# Side-chain swaps in a minibinder against YoeB

The target was the putative mRNA interferase YoeB.

Target sequence: MRSLVFEGRTWEAYETMRLKDRKLHDATRKIIKELIHCADPGLGTGKPEPLKHNLSGFWSRRLSRKDRIVYKFDETSIYVFALGGHYDER

Starting minibinder sequence: MSERQRELNRRKIRIALEIARRVLKPEKHLEKFKEGLRRNGRRALDSMQDFVSLFSEVFPDDDLSGEEFQDFLNAYVEHKERVRRNQ

Predicted starting complex, target first:
């Protein structure tokens, strides 16, 4: 099982999602749980795709039709770099 | 807010628009992004999360392709790397 790291402001985004969009939060929670428990985080639900060019080494998965999670991984950890979704950060 | 901070914000908005013009092909997508940026552009380039959040807010129901998302995010990362190298 890998450790989970919320990079930058992604924890704040996850908490906002929990408060404002429960369906998306539930979908995100399921994807994250799969990521930390699986043998290969490059395989699984949400159409995992390796990103290219300046994002080589990053991956994305769909959380919904339009929203995505952007992540990296190594042998020990999952690193979450972005979560899609609507929220007000004013 | 100081004039220096307002100038920095205007520059960030110009850069984000430049990125959008290169990547967002349908005119309606570009116009939606410009409107979203006016409301929320202060932090658009501060982090990958802020950039992705603006994207999600602007296009809540649009069926944007994975290619558009990836191109958009790549352009953002390219910008951040250029700024870092120029420090």
């Amino acid at each position: 099982m890998r450790s989970l790291v919320f990079e930058g402001r992604t924890w704040e985004a996850y908490e906002t999602m929990r408060l404002k969009d429960r369906k998306l939060h539930d979908a995100t929670r399921k994807i994250i749980k799969e990521l930390i428990h699986c043998a290969d985080p490059g395989l699984g639900t949400g159409k995992p795709e390796p990103l290219k060019h300046n994002l080589s080494g990053f991956w994305s998965r769909r959380l919904s039709r339009k929203d995505r999670i952007v992540y990296k991984f190594d042998e020990t950890s999952i690193y979450v770099f972005a979560l899609g979704g609507h929220y007000d950060e004013r | 807010m100081s004039e220096r901070q307002r100038e920095l914000n205007r520059r960030k908005i110009r850069i984000a628009l430049e990125i959008a013009r290169r990547v967002l092909k349908p005119e309606k997508h570009l116009e939606k992004f410009k409107e979203g940026l006016r409301r929320n552009g202060r932090r658009a380039l501060d982090s990958m999360q802020d950039f992705v959040s603006l994207f999600s807010e602007v296009f809540p129901d649009d069926d944007l392709s994975g290619e558009e998302f990836q191109d958009f995010l790549n352009a953002y990362v390219e910008h951040k790397e250029r700024v870092r190298r120029n420090q």

All structures and binding outcomes here were computed, and none was checked by experiment.

## 1. Q70→N

Binder Q70, in helix 5, lay against target L51 and hydrogen-bonded to the backbone of target K52. In silico, Q70→N left affinity essentially unaltered, and the starting design remained the parent sequence. Asparagine kept both contacts and also rested against K52, so the shorter amide apparently did the same job.

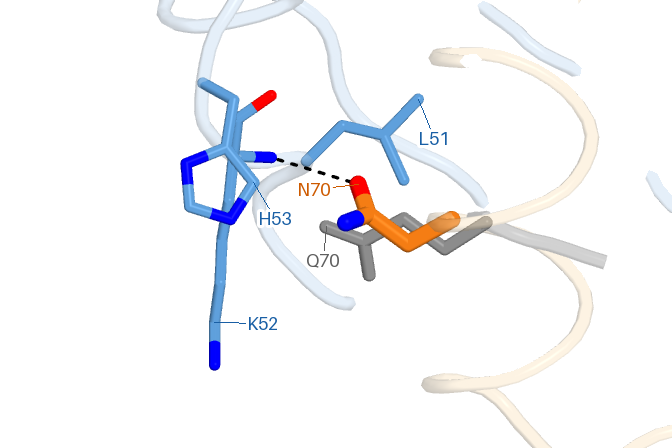
Q70→N beside target L51, K52 and H53, with the old side chain gray, the new one orange and target residues blue. Each close-up shows one of several predicted models, with close polar atoms joined by dashes; the text goes by what most predictions agree on, which may be fewer bonds.

## 2. Q49→I

Binder Q49, in helix 4, touched target T10, A13 and A82 and hydrogen-bonded to the backbone of L83. With Q49→I installed, the design was predicted to be a far inferior binder and was dropped. It could not be placed reliably on the target. Isoleucine cannot form a side-chain hydrogen bond, and its β-branched shape may have fitted too poorly to compensate.

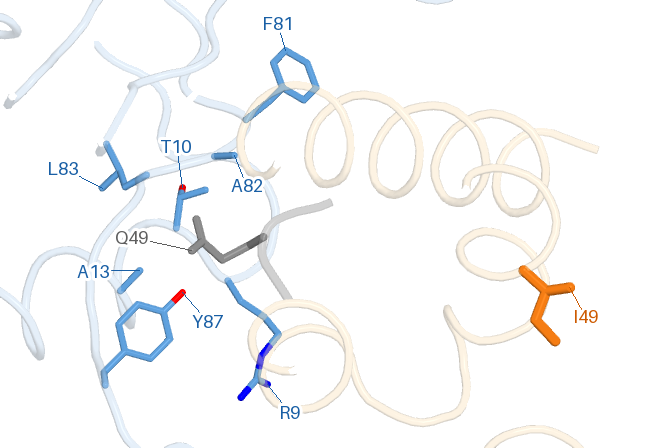
Q49→I, overlaid on the earlier design's pose, near target T10, A13, A82 and L83.

## 3. E57→M

Binder E57, in helix 4, only grazed target H86 and Y87. Predicted affinity following E57→M turned out about the same, and the swap was not kept. Methionine settled against Y87, but this contact from a flexible chain seemed to add little.

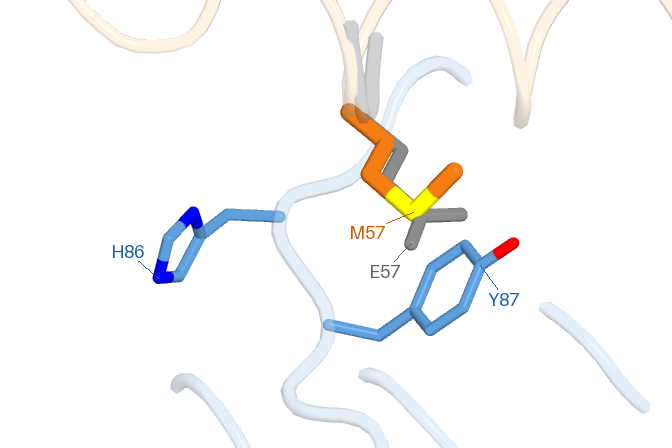
E57→M beside target H86 and Y87.

## 4. G66→Y + E78→L

Both swaps lay in binder helix 5, where G66 had marginal contact with target R62 and R68, and E78 with target N54. Modelled with the target, the G66→Y + E78→L variant was seemingly a weaker binder and was set aside. No dependable pose emerged. A tyrosine in place of glycine might have crowded the interface, but neither swap was tested alone.

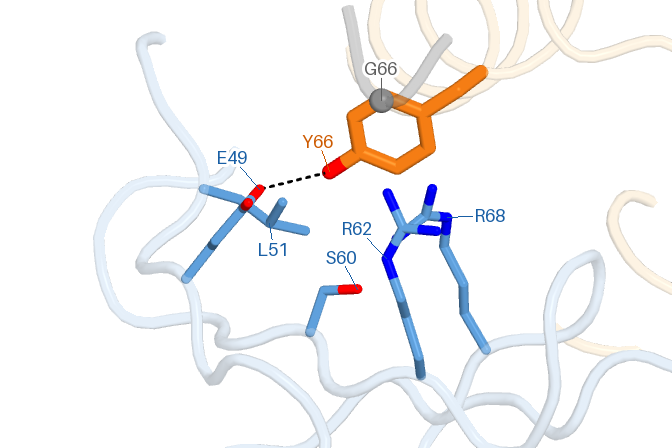
G66→Y near target E49, L51, S60, R62 and R68.

## 5. Q49→M

Q49→M replaced the binder glutamine that met target T10, A13, A82 and the L83 backbone. The variant was predicted to perform worse than the parent sequence, so glutamine stayed. Its placement was uncertain. Unbranched methionine also gives up the hydrogen bond, and presumably did not fit snugly enough to repay that loss.

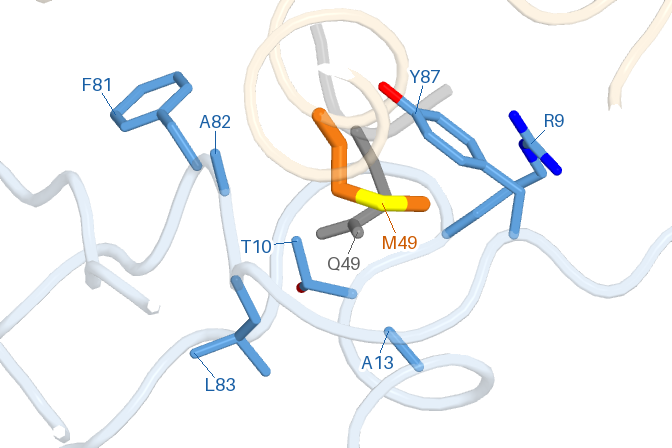
Q49→M near target T10, A13, A82 and L83.

## 6. S53→I

Binder S53, in helix 4, contacted only target Y87. In silico, S53→I raised affinity, and the variant became the parent sequence. Isoleucine spread across target G85, H86 and Y87, while binder R43 gained contact with Y87 and a salt bridge to target D88. Burying more of this target loop probably outweighed the losses, which included the hydrogen bond from binder S56 to the G85 backbone.

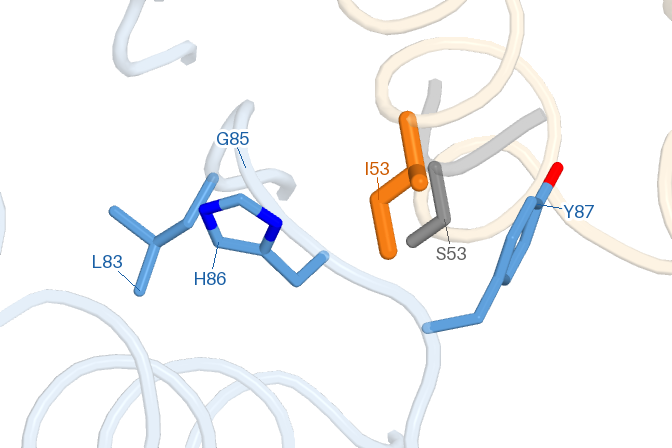
S53→I beside target L83, G85, H86 and Y87.

## 7. Q70→N

In the new parent sequence, binder Q70 still touched target L51 but lacked its hydrogen bond to target K52. With Q70→N installed, the design was predicted to be a superior binder and was carried forward. Asparagine leaned on L51 and K52 and restored the bond to the K52 backbone. This may explain the contrast with round 1, when glutamine already supplied that bond.

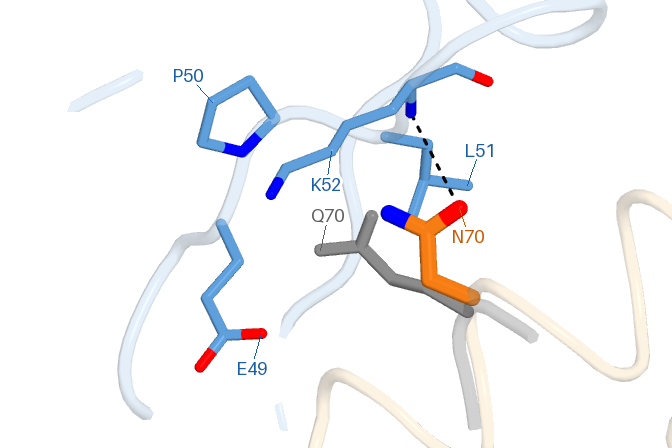
Q70→N beside target E49, P50, L51 and K52.

## 8. D61→R

Binder loop residue D61 scarcely reached target R65. Computed affinity following D61→R was essentially unchanged, and aspartate was retained. Arginine merely brushed target K66. Reversing a charge near basic residues might be expected to matter, but both side chains were probably too exposed to solvent.

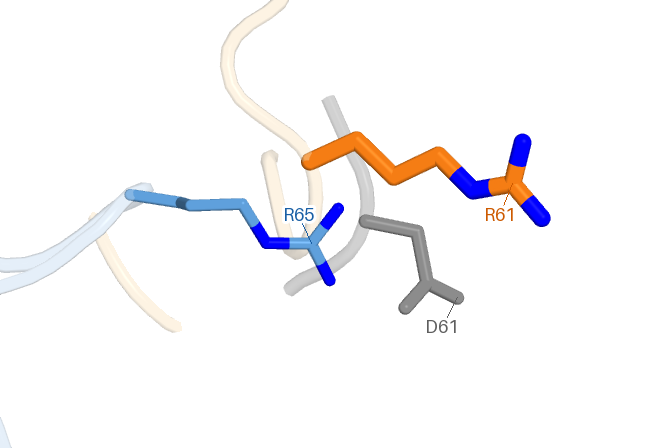
D61→R near target R65.

## 9. P60→E + L64→P

In the same binder loop, P60 rested on target K66, and the backbone of L64 hydrogen-bonded to target R62 and R68. Modelled in complex, the P60→E + L64→P variant appeared a far stronger binder and became the parent sequence.

E60 kept the K66 contact, while P64 preserved both backbone bonds and also met K66. Elsewhere, binder M48 gained contacts with target F58 and V70, and binder F69 with target L51. Proline may have held the loop in its binding shape, and glutamate suits a basic surface, but their contributions were not separated.

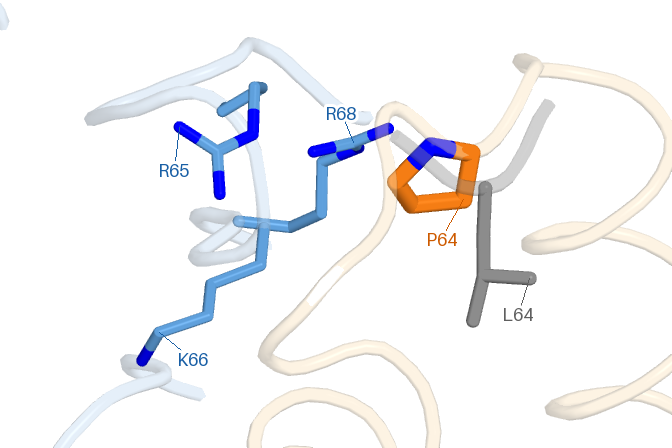
L64→P beside target R65, K66 and R68.

## 10. A44→T + D46→L

In binder helix 3, A44 skimmed target Y87 and D46 formed a salt bridge with target R90. The A44→T + D46→L variant was predicted to perform worse than the parent sequence and was discarded. Neither new residue held a steady target contact, and binder N40 and R43 both lost touch with Y87. Removing the salt bridge was a plausible cause, although threonine could also have disturbed the helix.

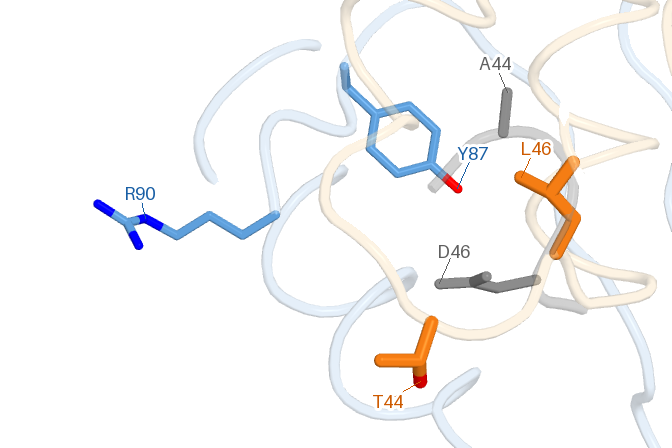
A44→T + D46→L near target Y87 and R90.

## 11. I53→S

Binder I53 now covered the target loop from G84 to Y87. In silico, I53→S lowered affinity, so isoleucine stayed. Serine reached only Y87, and binder R43 lost its contacts with target Y87 and D88. This mirrored round 6 and suggested that the loop favored a larger, nonpolar partner.

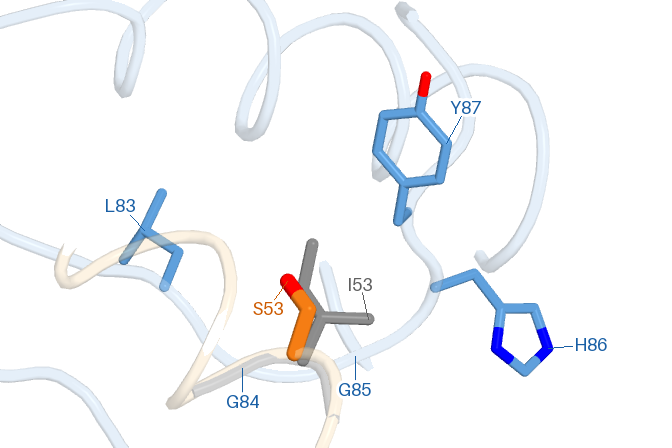
I53→S beside target L83, G84, G85, H86 and Y87.

## 12. R42→A + E57→F

Binder R42, in helix 3, had no stable target contact, and E57 lay at the fringe of target Y87. With R42→A + E57→F installed, the design was expected to be a superior binder, and both swaps were kept.

A42 likewise made no lasting contact, whereas F57 pressed against Y87. The backbone of binder G36 gained a hydrogen bond to Y87, and binder N40 bonded to Y87 and the target D88 backbone, while binder R43 let go of both residues. An aromatic ring may have enclosed the tyrosine better than methionine did in round 3, though helix-favoring alanine could also have contributed.

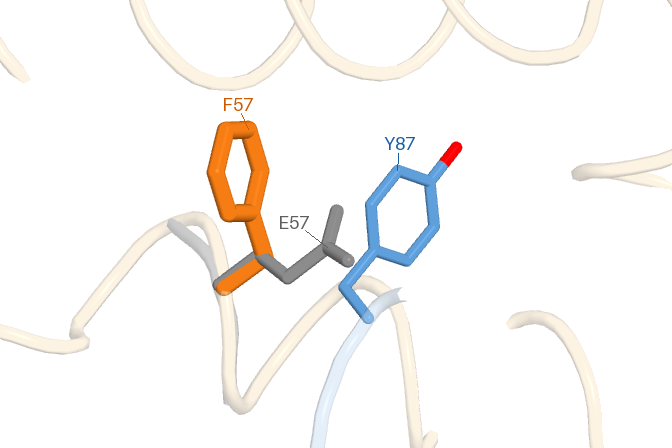
E57→F beside target Y87.

## 13. Q49→L

Binder Q49 at this stage touched target A82 and hydrogen-bonded to the L83 backbone. Predicted affinity following Q49→L turned out about the same, and glutamine remained. Leucine lost the bond but nestled among target R9, T10, A13, A82 and L83, which apparently compensated. Its shape may have suited the site better than isoleucine or methionine, although those were tried in a different parent sequence.

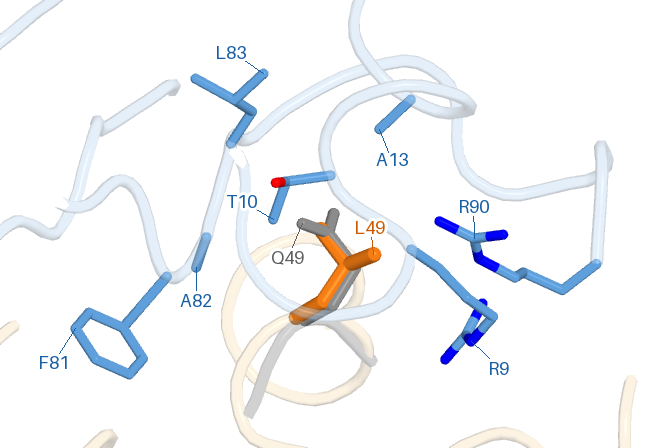
Q49→L among target R9, T10, A13, A82 and L83.

## 14. F57→Y

Binder F57 lay against target Y87. The F57→Y variant, modelled in complex, seemed no different as a binder and was not adopted. Tyrosine made the same contact, suggesting that the ring sufficed and the hydroxyl added nothing.

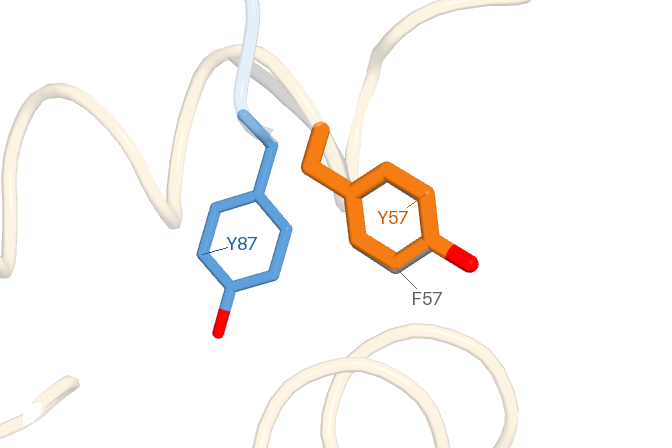
F57→Y beside target Y87.

## 15. P64→W + V77→T

Binder P64 touched target K66 and bonded through its backbone to target R62 and R68, while binder V77, in helix 5, sat against target N54 and L55. The P64→W + V77→T variant was predicted to perform far worse than the parent sequence and was rejected.

Tryptophan contacted K66 and R68 but lost both backbone bonds, and binder E60 and D63 lost contacts with the same basic patch. T77 kept valine's contacts and added a hydrogen bond to N54. Disruption of the loop therefore seemed the likelier cause, though a cost from threonine could not be excluded.

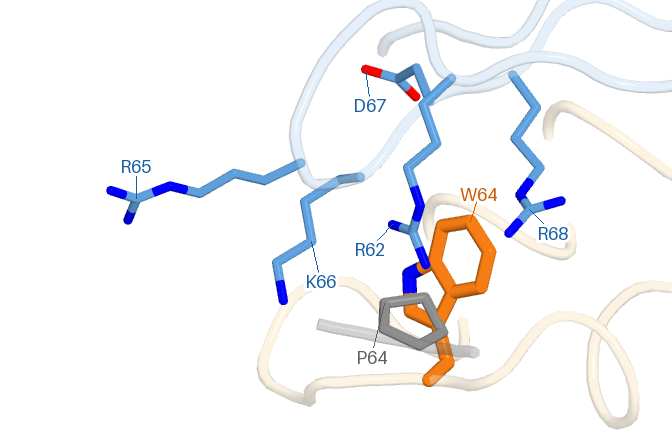
P64→W beside target R62, R65, K66, D67 and R68.

## 16. I53→S + P64→D

Binder I53 lay over target G84, G85 and Y87, and P64 engaged target R62, K66 and R68. In silico, I53→S + P64→D lowered affinity sharply, and neither swap was kept. Serine touched Y87 and hydrogen-bonded to the target H86 backbone. Aspartate formed a salt bridge with R62, but its backbone bonds were absent and binder D63 lost its own bridge to R62. A complementary charge apparently could not make up for the combined losses.

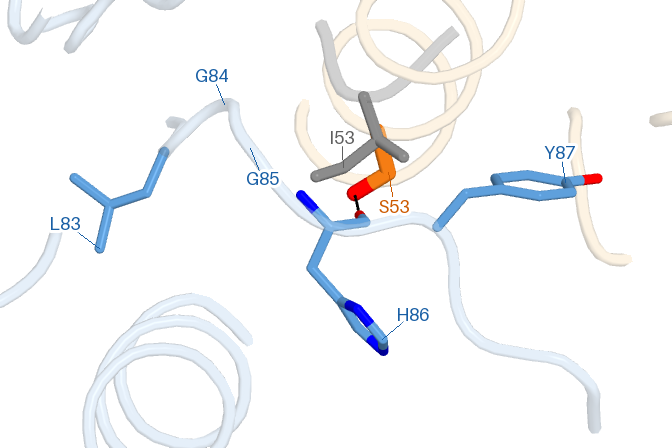
I53→S near target G84, G85, H86 and Y87.

## 17. I53→S + H79→F

Binder I53, against target G84, G85 and Y87, was swapped together with H79, a helix 5 residue without a steady target contact. With I53→S + H79→F installed, the design was predicted to be a roughly equivalent binder, and the parent sequence stood. Serine only grazed the target loop, and F79 found no stable partner on the target. The contacts did not explain why serine was tolerated here but not in round 11.

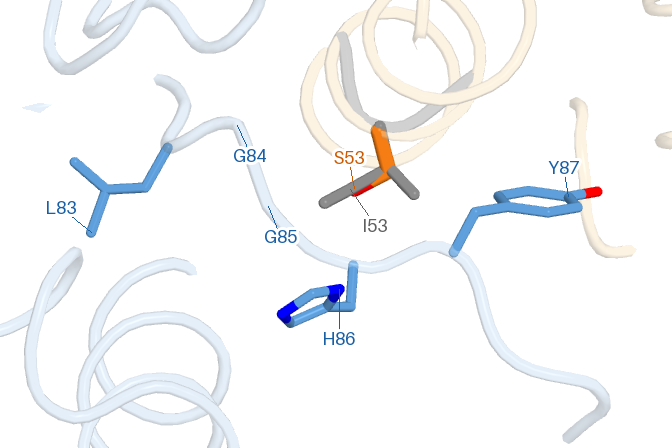
I53→S alongside target L83, G84, G85, H86 and Y87.

## 18. N40→Y + P64→E

Binder N40, in helix 2, touched target Y87, E89 and R90, hydrogen-bonding to Y87 and the backbones of D88 and R90. Binder P64 held target R62, K66 and R68. Predicted affinity following N40→Y + P64→E turned out far lower, and the pair was dropped. Tyrosine retained only a Y87 contact, and glutamate hardly reached R62 and R68. Hydrogen bonds were thus lost at two sites, and either or both could have caused the decline.

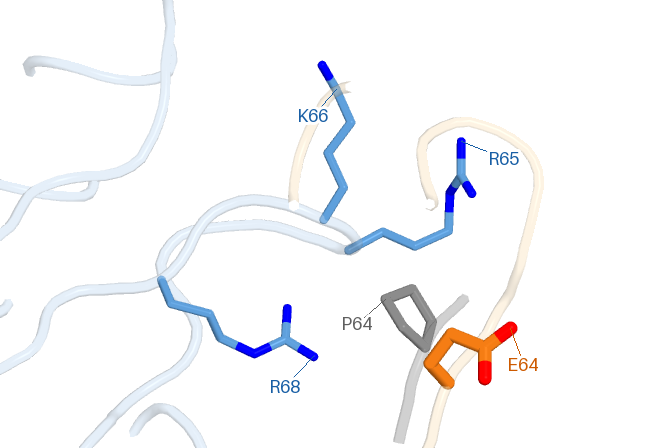
P64→E near target R65, K66 and R68.

## The resulting design and the target's preferences

The best design came from round 12. It carried R42→A + S53→I + E57→F + P60→E + L64→P + Q70→N and was predicted to bind far better than the start.

Final minibinder sequence: MSERQRELNRRKIRIALEIARRVLKPEKHLEKFKEGLRRNGARALDSMQDFVILFSFVFEDDDPSGEEFNDFLNAYVEHKERVRRNQ

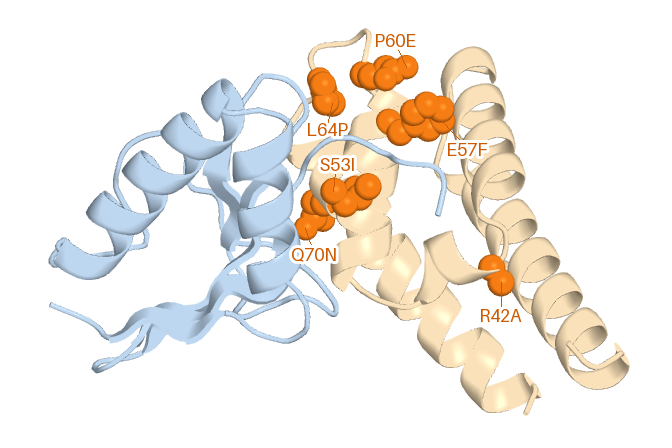
The final complex, with the target pale blue, the binder pale orange and side chains that differ from the start as orange spheres.

The predictions favored a binder with a nonpolar center. Binder M48, V52, F69, L73 and V77 together covered target L51, L55, F58, V70 and A82, although none was varied alone. Amides flanked this patch and bonded to the target backbone, with binder N70 and N74 reaching K52 and binder Q49 reaching L83. Leucine was an acceptable alternative at position 49.

Around target Y87, the predictions favored nonpolar bulk, with isoleucine at binder position 53 and phenylalanine or tyrosine at 57, the latter position having improved only alongside R42→A. Binder N40 supplied hydrogen bonds nearby, and D50 paired with target R9 and R90. Against the target's basic stretch from R62 to R68, the preferred binder loop carried acidic E60 and D63 and a proline at 64 whose backbone bonded to R62 and R68.

The predictions argued against isoleucine or methionine at binder position 49, against the pairs G66→Y + E78→L and A44→T + D46→L, and usually against serine at 53. Every variant that replaced P64 lost its backbone bonds and was predicted to bind far worse. Each also carried a second swap, but together they suggested that preserving this loop's shape mattered more than adding bulk or charge.